Reading an antibody against a HicB-like antitoxin, one change at a time

The target, whose residues are written here without a prefix, is a HicB-like antitoxin of toxin-antitoxin system domain-containing protein from unclassified Candidatus Aminicenantes: MMDDYRFSVVVRKNGCGWVAVCPEFEDCRVHGETYEDALANIREAIQIRIEDCLGDNEDIPQAETVNFTTLRLSFF

The starting antibody, with heavy-chain (H:) and light-chain (L:) residues each numbered in order along the chain: VH: QVQLQETGGGLVQPGGSMKISCVTSGFKFEKLAMSWVRQSPGKGLEWVAEIRNKDNGETTYYAPSVKGRFTVSRDDSQNMVYLQMNNLRAEDTGIYYCAQTGKFTGAMKYWGQGTTVTVSS VL: DIVLTQTPLTLPVSPGQRATISCRASQSLLSGSINYLNWYQQKPGQPPKLLVHAASILKSGVPARFSGSGSGTDFTLTIHPVEPEDFATYYCQQGRNYPYTFGGGTKLEIK

Modelled complex:
């Protein structure tokens, strides 16, 4: 009955606020005053995009494996 | 490609009844809400009714001008939505469109070509 | 019911110019981060066609010369530059509360 979908969400502090991005959708970016606001806002934005895919009979992009790493570089 | 087509309109006397239908294809009909919207020269565009999909309870909503007289329904196996109109009045005259409706915006994303309902003596 | 008031009723404009159409709601259309205000184009003999939903999100396939903006009670549809195929009637519509309601329309006419 209910379909479950998985999406990647990247949330970063940006100055005085927060930015959340869903990479699976083009230009899916939102702002929030708090981390929790940014998460709630990106959830809403993703729901709209899922509905758009269903309305166009398009595949809904799913989260792929995401690896996060940091590189230490020396500059001479 | 997304398609919606209304049928069943015509001439009906005041107090009469009529059922109009909308056949759809090219989208996930069973996952989406559907609306009826009518248009007339005197009243412009008027949302009439909505029926939500099964996972949202197939809940129905009506404009006050039609509540108690109109019944919206759907058949997911046939990709059809229906509008049963009873006790019709002259002010119900117009072009009736069915539309794919988004619940997160209330937007009517795709519309049919419309079917004309005329209520006249 | 939420009343939507569009201005102007008729907007004469020359091709290549900017057209700005206003929609004012009798109640705020903002809930969470979403403004429940949608824009449609209608040409004679055709059904309305969705251009913008959620105040500012263009429907796929709509030319970038269309843009929507605003929040709360005041919303704007902008067309820049206006092309010959854009002469039509434009409607705003709210999806915040049942019954959903439409504005009275703005007819974009060639100047």
């Amino acid at each position: 009955m209910m379909d479950d979908y998985r999406f990647s969400v990247v949330v970063r502090k940006n100055g005085c606020g927060w930015v959340a991005v869903c990479p699976e959708f083009e230009d899916c970016r939102v702002h929030g005053e708090t981390y929790e606001d940014a998460l709630a806002n990106i959830r809403e934005a993703i729901q709209i995009r899922i509905e758009d895919c269903l309305g166009d009979n398009e595949d809904i992009p799913q989260a792929e494996t995401v690896n996060f790493t940091t590189l230490r570089l020396s500059f001479f | 490609q997304v398609q919606l087509q209304e049928t069943g309109g015509g001439l009906v006397q005041p107090g009469g009844s009529m059922k109009i239908s909308c056949v759809t294809s090219g989208f996930k009909f069973e996952k989406l809400a559907m609306s009826w919207v009518r248009q007339s020269p005197g009243k412009g565009l008027e949302w009439v009714a909505e029926i939500r999909n099964k996972d949202n309870g197939e809940t129905t909503y009506y404009a006050p001008s039609v509540k108690g007289r109109f019944t919206v329904s759907r058949d997911d196996s046939q990709n059809m939505v229906y509008l049963q109109m009873n006790n019709l009045r002259a002010e119900d005259t117009g072009i009736y469109y069915c539309a794919q409706t988004g619940k997160f915006t209330g937007a009517m994303k795709y519309w049919g070509q419309g079917t004309t309902v005329t209520v006249s003596s | 019911d939420i009343v939507l008031t569009q201005t102007p009723l008729t907007l004469p404009v020359s091709p290549g110019q900017r057209a700005t159409i206003s929609c004012r709601a009798s109640q705020s259309l903002l809930s969470g981060s979403i403004n429940y205000l949608n824009w449609y184009q209608q040409k004679p003999g055709q059904p309305p066609k969705l251009l913008v939903h959620a105040a500012s999100i263009l429907k796929s396939g709509v030319p970038a010369r269309f843009s929507g903006s605003g929040s709360g009670t005041d919303f704007t549809l902008t067309i820049h530059p206006v092309e010959p195929e854009d002469f039509a009637t434009y409607y705003c519509q709210q999806g915040r509360n049942y019954p959903y309601t439409f504005g009275g329309g703005t007819k974009l006419e060639i100047k």

Every structure and every effect on binding described below was computed by a model that predicts structures and judges their interfaces; nothing was measured.

Tell me if H:Q100E compromises binding. Yes, binding is predicted to be compromised. H:Gln100 sits in CDR-H3, where its side chain hydrogen-bonds to the backbone of Gly55 and rests against that residue. With glutamate, the contact with Gly55 remains but the hydrogen bond is gone. The swap also brings a negative charge to a stretch of the target that already holds Glu51, Asp52 and Asp56, which probably doesn't help. The starting antibody stays the current lead.

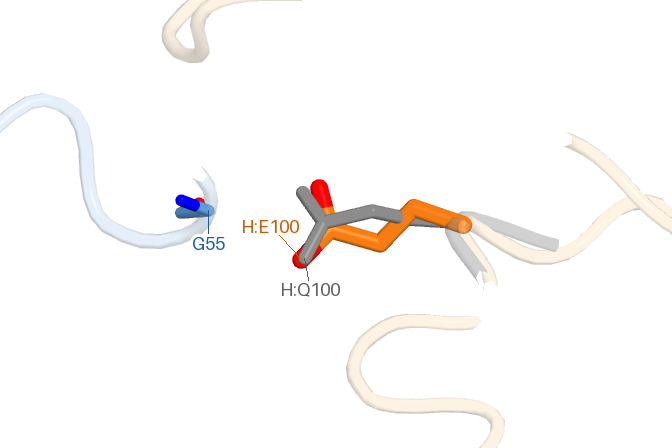
H:Q100E beside Gly55, with the old side chain in gray, the new one in orange and the target in blue. Dashes in these pictures mark polar contacts in a single prediction; only those that persist from model to model count as bonds in the text.

Would the binder bind better or worse after H:K28R together with H:K54I? Neither; the prediction is for similar binding. H:Lys28, in CDR-H1, hydrogen-bonds backbone to backbone with Leu54, leans on that same residue, and adds a hydrogen bond to Asn57. Arginine keeps both links to Leu54 and loses the one to Asn57. H:Lys54, in CDR-H2, has no lasting contact with the target, and neither does the isoleucine that replaces it. Arginine is as positively charged as lysine, so perhaps little of importance changes at position 28. The current lead is unchanged.

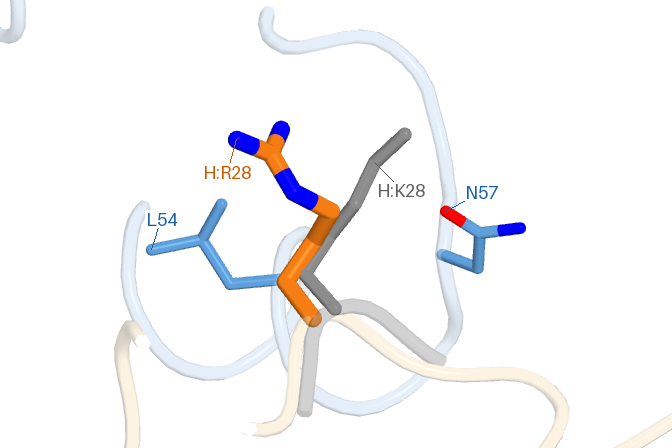
H:K28R, drawn with Leu54 and Asn57 of the target.

Suppose someone swapped in H:L32E and H:F104L. Would that be an upgrade for binding? No, a large predicted downgrade. In the current lead, H:Leu32 of CDR-H1 nestles against Glu51 and Leu54, while H:Phe104 of CDR-H3 covers Gln47 and Glu51. The model can't place this variant against the target with any confidence, so there are no new contacts to read. Putting a glutamate next to Glu51 sets two negative charges close together, a likely source of trouble, but this variant can't separate one mutation from the other. The lead stays as it was.

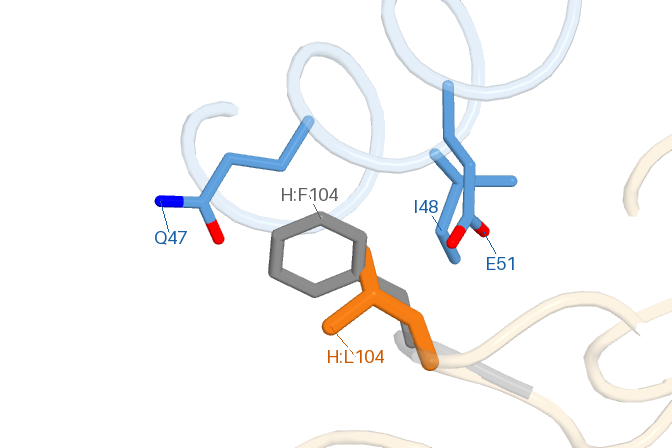
H:F104L, drawn with Gln47, Ile48 and Glu51.

Does combining H:Y110I with L:S33H compromise binding? No, binding is predicted to stay intact. H:Tyr110, in CDR-H3, starts with a hydrogen bond to Asp56; isoleucine, which has no polar group on its side chain, only grazes Gly55 and Asp56. L:Ser33, in CDR-L1, hydrogen-bonds to Glu44 through both its backbone and its side chain. Histidine gives those up and turns to Asp37 and Asn41, with a hydrogen bond to the latter. Around them, H:Lys109 trades its hold on Asp52 and Asp56 for a hydrogen bond to the backbone of Glu51. Gains and losses may simply offset each other. The lead doesn't change.

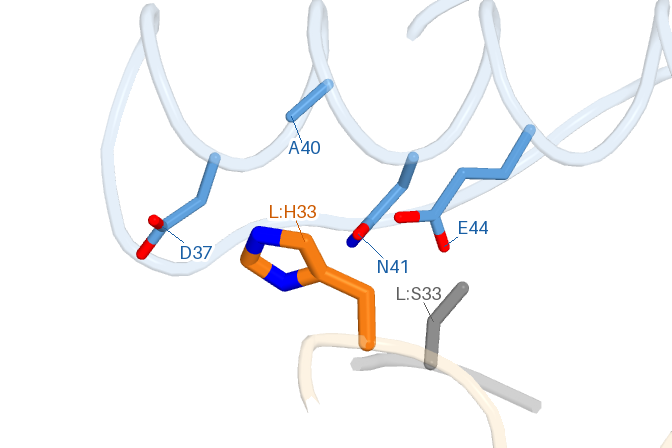
L:S33H, drawn with Asp37, Ala40, Asn41 and Glu44.

Would the binder bind better or worse after H:F104L on its own? Neither; it should be similar, according to the model. Leucine in this CDR-H3 position still covers Gln47 and Glu51, as phenylalanine did, and now reaches Ile48 too. Both side chains are large and hydrophobic, which is probably what this spot asks for. The result also bears on the earlier pair: since H:F104L alone is predicted to be harmless, suspicion there falls on H:L32E. The current lead keeps its phenylalanine.

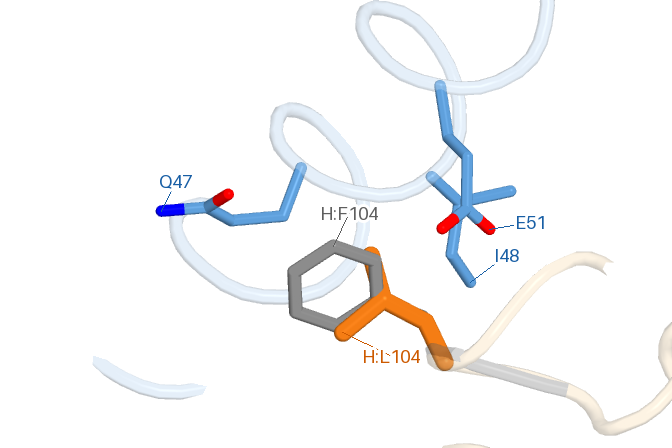
The single mutation H:F104L, drawn with Gln47, Ile48 and Glu51.

Suppose someone swapped in H:G26P. Would that be an upgrade for binding? No, a steep downgrade is predicted. H:Gly26, at the start of CDR-H1, makes only light contact with Asp56 and Asn57, so on paper there is little to lose. Yet with proline the model no longer finds a placement it trusts. Proline is bulkier and stiffer than glycine, and this part of the loop may not accommodate it. The lesson is that a residue with few contacts can still matter. The lead remains the starting antibody.

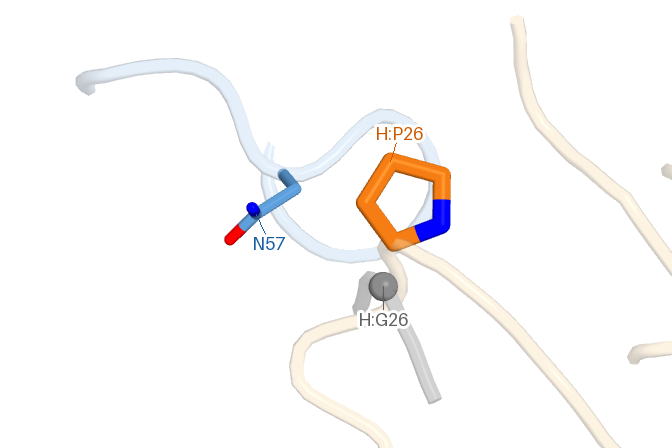
H:G26P, drawn with Asn57 of the target.

Tell me if H:D55E plus L:S33A compromises binding. It doesn't, by the model's reckoning; binding should be about the same. H:Asp55, in CDR-H2, sits against Met1. Glutamate keeps that contact, although its negative charge now lies close to another one on Asp3. In CDR-L1, L:Ala33 loses the side-chain hydrogen bond to Glu44, as it must without a polar group, but its backbone still bonds to Glu44 and its side chain touches Asn41. Both changes are small, which may be why little happens. The lead carries on unaltered.

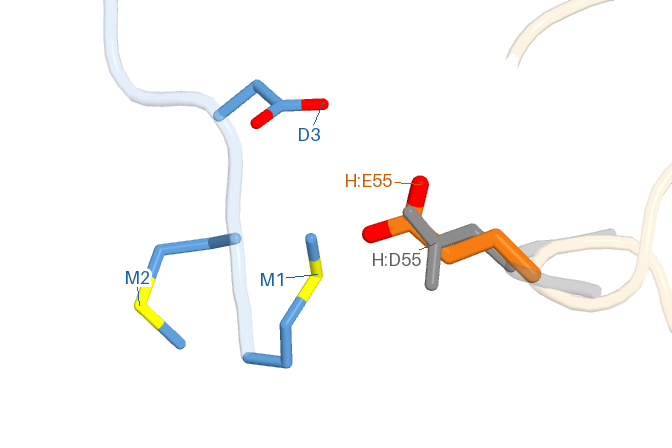
H:D55E, drawn with Met1, Met2 and Asp3.

Would the binder bind better or worse after L:S33I? Neither, as predicted; it comes out similar. This time position 33 of the light chain is changed alone, and both of its hydrogen bonds to Glu44 disappear. Isoleucine rests on Asn41 instead, and nearby L:His53 picks up a hydrogen bond to Asp52. A bulky hydrophobic side chain seems to be tolerated here, perhaps because the new contacts make up for the lost polar ones. The current lead still has serine at this position.

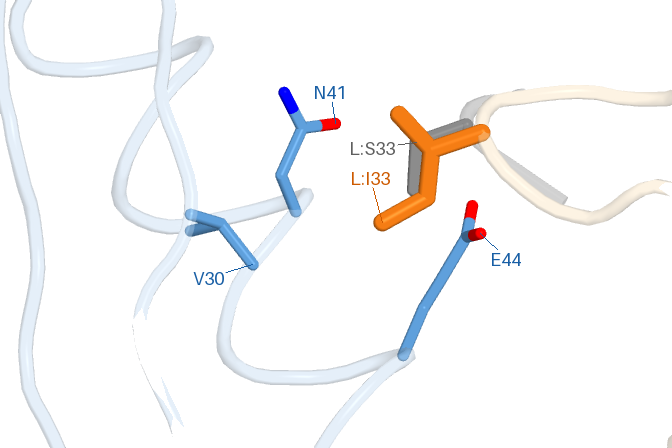
L:S33I, drawn with Val30, Asn41 and Glu44.

Suppose someone swapped in H:L32I, H:T105S and L:G32T. Would that be an upgrade for binding? No, a downgrade, the model suggests. H:Leu32 covers Glu51 and Leu54 from CDR-H1, H:Thr105 rests on Ile48 from CDR-H3, and L:Gly32 in CDR-L1 makes slight contact with Glu44. Each replacement is modest in itself, but the model isn't sure how the variant sits on the target, so the contacts don't explain the loss. With three mutations made at once, none can be singled out. The lead holds.

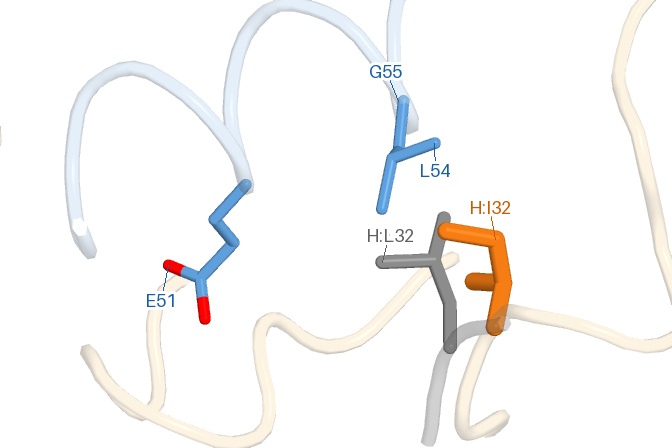
H:L32I, drawn with Glu51, Leu54 and Gly55.

Does H:A33G together with L:I57L compromise binding? It doesn't; it is predicted to strengthen it. H:Ala33, in CDR-H1, has no lasting contact with the target before or after becoming glycine. L:Ile57, in CDR-L2, has none either, but leucine there lightly touches Ile48 and Arg49. L:His53 also gains a hydrogen bond to Asp52. That same bond appeared with L:S33I without any predicted benefit, so it is unlikely to be the whole story. The contacts explain the gain only in part, and the two mutations can't be told apart. Both are carried forward in a new current lead.

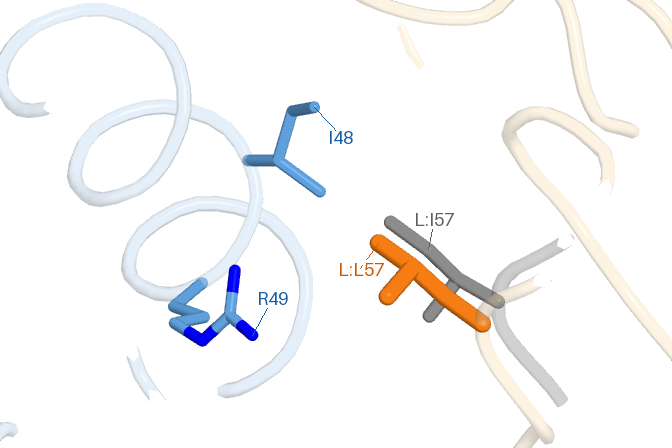
L:I57L, drawn with Ile48 and Arg49.

Would the binder bind better or worse after H:K31R, H:Q100T and L:S33Q? Worse, apparently, and by a large predicted margin. H:Lys31, in CDR-H1, forms a salt bridge with Asp3 and leans on Leu54. H:Gln100 hydrogen-bonds to the backbone of Gly55, and L:Ser33 holds Glu44 while resting on Asn41. None of the replacements gets a placement the model trusts. Threonine is shorter than glutamine and may not reach Gly55 as well, which would agree with the earlier loss at H:100, but the three mutations aren't separated. The lead with H:Gly33 and L:Leu57 stands.

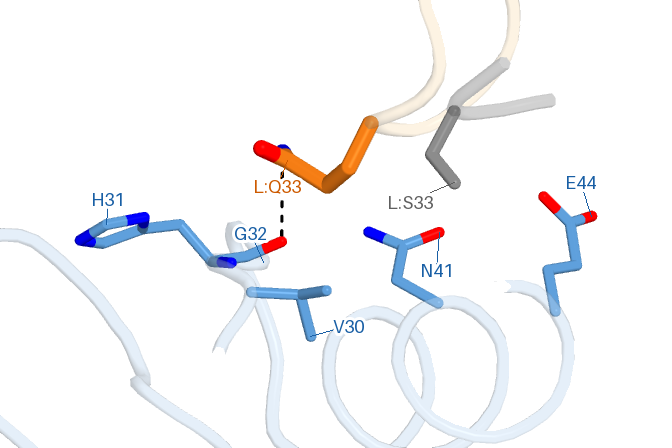
L:S33Q, drawn with Val30, His31, Gly32, Asn41 and Glu44.

Suppose someone swapped in H:G26H, H:F27H and L:S60H. Would that be an upgrade for binding? No, a severe downgrade is predicted. H:Gly26 makes light contact with Asp56 and Asn57, its CDR-H1 neighbor H:Phe27 sits against Gly55, and L:Ser60 in CDR-L2 brushes Asp56. With three histidines in place, the model loses confidence in how the antibody docks. Histidine is far larger than glycine, and H:26 has already looked sensitive to a bulkier residue, but the blame can't be assigned within this trio. The current lead is kept.

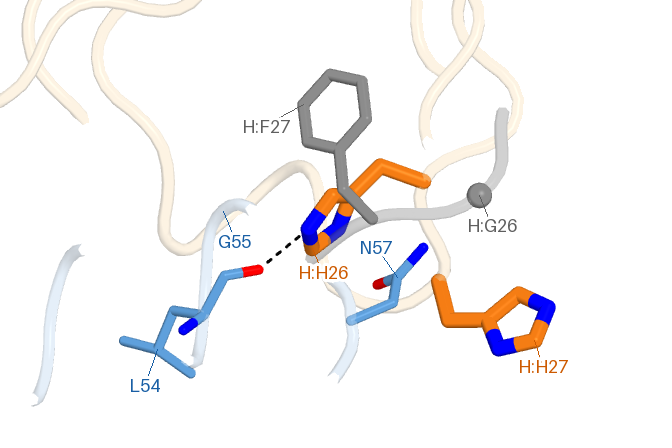
H:G26H and H:F27H, drawn with Leu54, Gly55 and Asn57.

Tell me if H:F27I compromises binding. Yes, binding is predicted to be badly compromised. Here H:Phe27 changes alone, losing its place against Gly55, and the model can't settle on a trustworthy arrangement for the variant. Isoleucine is hydrophobic too, so a greasy side chain doesn't seem to be enough. What it lacks is the aromatic ring, and that may be what this CDR-H1 position needs. The lead retains its phenylalanine.

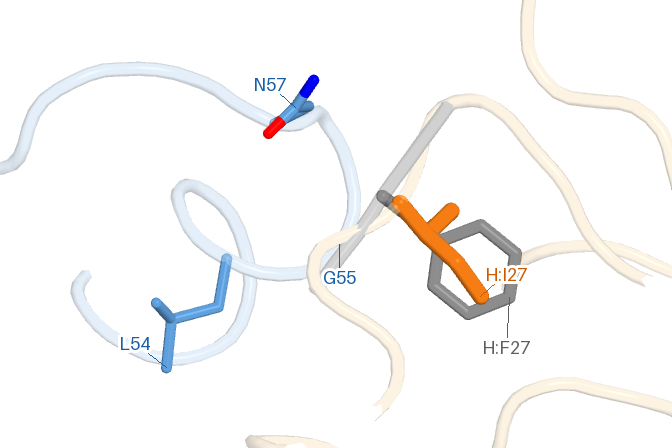
H:F27I, drawn with Leu54, Gly55 and Asn57.

Would the binder bind better or worse after H:G102L? Better, the model predicts. H:Gly102, in CDR-H3, only skims Glu51, having no side chain to offer. Leucine lies properly against it, and H:Phe104 now reaches Ile48 as well. There is a price in CDR-H1: H:Phe27 leaves Gly55, H:Lys28 loses its backbone bond to Leu54, and H:Lys31 no longer touches Leu54. The larger hydrophobic surface in CDR-H3 probably outweighs those losses. H:G102L joins the current lead.

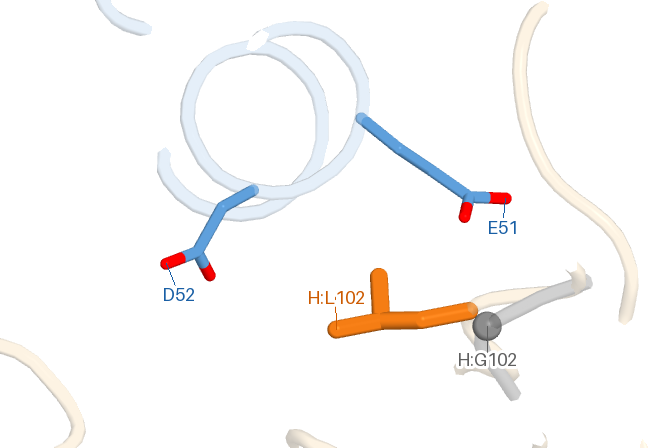
H:G102L, drawn with Glu51 and Asp52.

Suppose someone swapped in H:L102R. Would that be an upgrade for binding? No, the prediction is a heavy downgrade. On paper it looks attractive: arginine stays against Glu51 and forms salt bridges with Asp52 and Asp56. But H:Lys109 loses its salt bridge with Asp52 and its hydrogen bond to that residue's backbone, and L:His53 lets go of Asp52 too. The new positive charge may be competing for acids that were already engaged, though that hardly accounts for so large a drop. Leucine stays at H:102 in the lead.

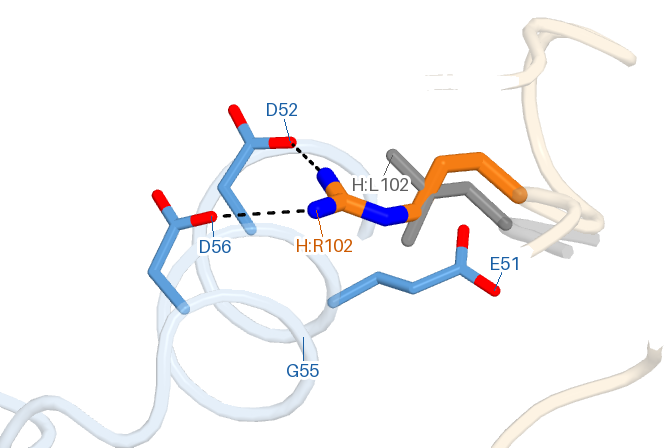
H:L102R, drawn with Glu51, Asp52, Gly55 and Asp56.

Does H:K28A compromise binding? No, binding is predicted to remain intact. In the current lead, the remaining contact of H:Lys28 is a hydrogen bond to Asn57. Alanine, small and uncharged, merely touches that residue, while L:His53 settles against Asp52. Together with the earlier arginine result, this suggests that neither the charge nor the bond to Asn57 counts for much at this position. The lead goes on with its lysine.

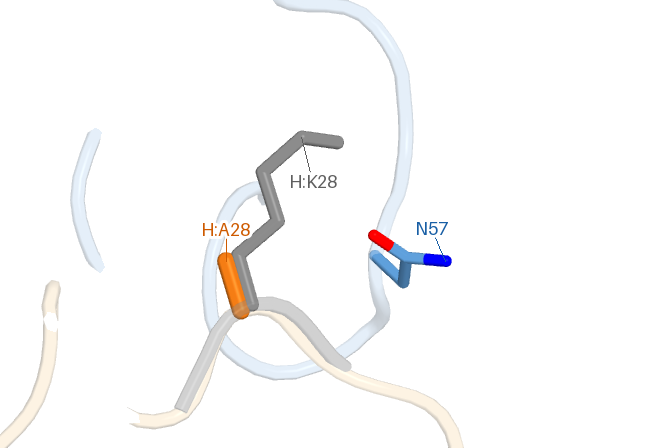
H:K28A, drawn with Asn57 of the target.

Would the binder bind better or worse after H:N56D, H:K109N and L:N35Q? Better, on the model's prediction. H:Asn56 in CDR-H2 and L:Asn35 in CDR-L1 have no lasting contact with the target, before or after. The visible change is in CDR-H3, where H:Lys109 gives up its hold on Asp52 and Asp56, and the asparagine replacing it makes a hydrogen bond to Asp56. Elsewhere, L:Lys59 forms a salt bridge with Asp52, H:Tyr110 moves against Asp56, and the backbone of H:Gly26 bonds to Asn57, while H:Lys28 loses its own bond there. L:Lys59 may be supplying the positive charge that H:Lys109 took away. The three mutations weren't tested apart, so they share the credit, and all three enter the current lead.

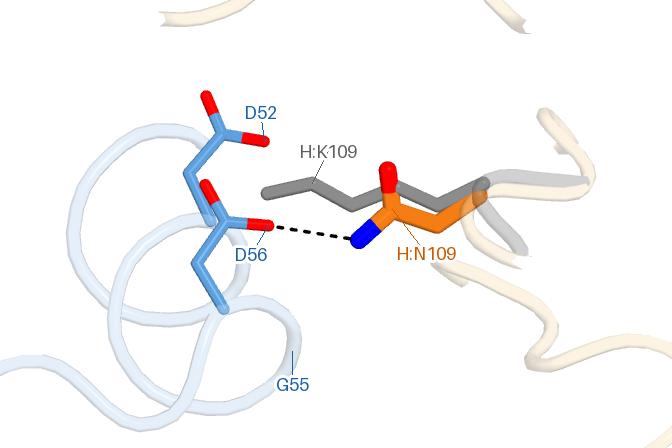
H:K109N, drawn with Asp52, Gly55 and Asp56.

Suppose someone swapped in H:E30N, L:N97S and L:Y98H. Would that be an upgrade for binding? No, more of a wash, by prediction. H:Glu30 is in CDR-H1, and L:Asn97 and L:Tyr98 are in CDR-L3. None has a lasting contact with the target, and neither do their replacements. With nothing gained or lost at the interface, a flat result is unsurprising. The lead is left as it was.

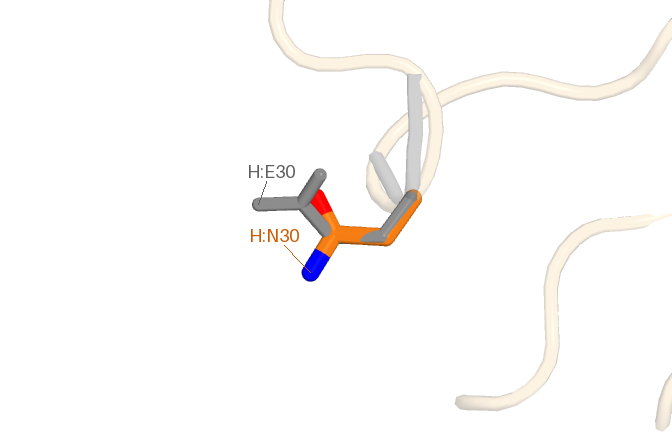
H:E30N, with no target residue close enough to be drawn.

The best design overall is therefore the lead that came out of the H:N56D, H:K109N and L:N35Q variant, which also carries H:A33G, L:I57L and H:G102L. It is predicted to bind far better than the starting antibody, and its interface is modelled with moderate confidence: VH: QVQLQETGGGLVQPGGSMKISCVTSGFKFEKLGMSWVRQSPGKGLEWVAEIRNKDDGETTYYAPSVKGRFTVSRDDSQNMVYLQMNNLRAEDTGIYYCAQTLKFTGAMNYWGQGTTVTVSS VL: DIVLTQTPLTLPVSPGQRATISCRASQSLLSGSIQYLNWYQQKPGQPPKLLVHAASLLKSGVPARFSGSGSGTDFTLTIHPVEPEDFATYYCQQGRNYPYTFGGGTKLEIK

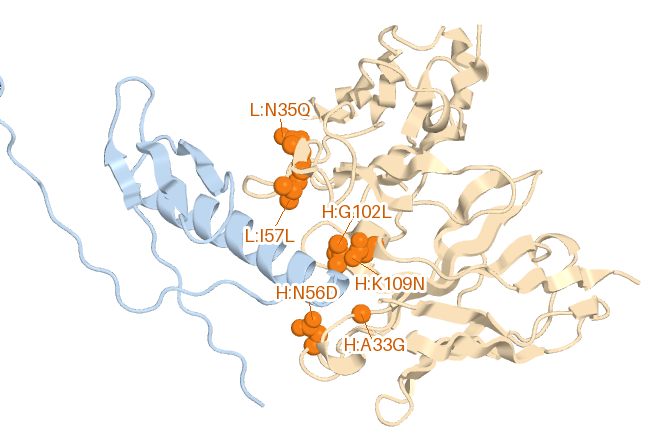
The whole final complex, with the target in pale blue, the binder in pale orange, and the side chains that differ from the start as orange spheres.

So what does this target want from a binder? The surface being gripped is mostly helical, running from Asn41 to Asp56, with Asp3 and Asn57 at its margins. It mixes hydrophobic spots, Ile48 and Leu54, with many acids.

The predictions favor a hydrophobic center in CDR-H3. Leucine at H:102 lies against Glu51, and a large hydrophobic residue at H:104 covers Gln47, Ile48 and Glu51, where phenylalanine and leucine came out alike. Beside them, H:100 seems to need a neutral side chain that can hydrogen-bond to the backbone of Gly55, as glutamine does.

In CDR-H1, phenylalanine at H:27 and glycine at H:26 look hard to replace. Phenylalanine's value may not lie in touching the target, since the final design is predicted to do well without that contact. Leucine is the safe choice at H:32, though its replacements were only tried in company. Lysine at H:31 pairs with Asp3, but its importance was never isolated.

The acids are best met with well-placed partners: in the final model, L:Lys59 bridges Asp52 and Asp56, L:His53 bonds to Asp52, and H:Asn109 bonds to Asp56. Positions H:28 and L:33 are forgiving, and offer room to adjust other properties.

What the predictions advise against is a negative charge at H:100 and probably at H:32, proline at H:26, loss of the aromatic ring at H:27, and arginine at H:102, however tempting its salt bridges look. Whether any of these antibodies really binds is still unknown.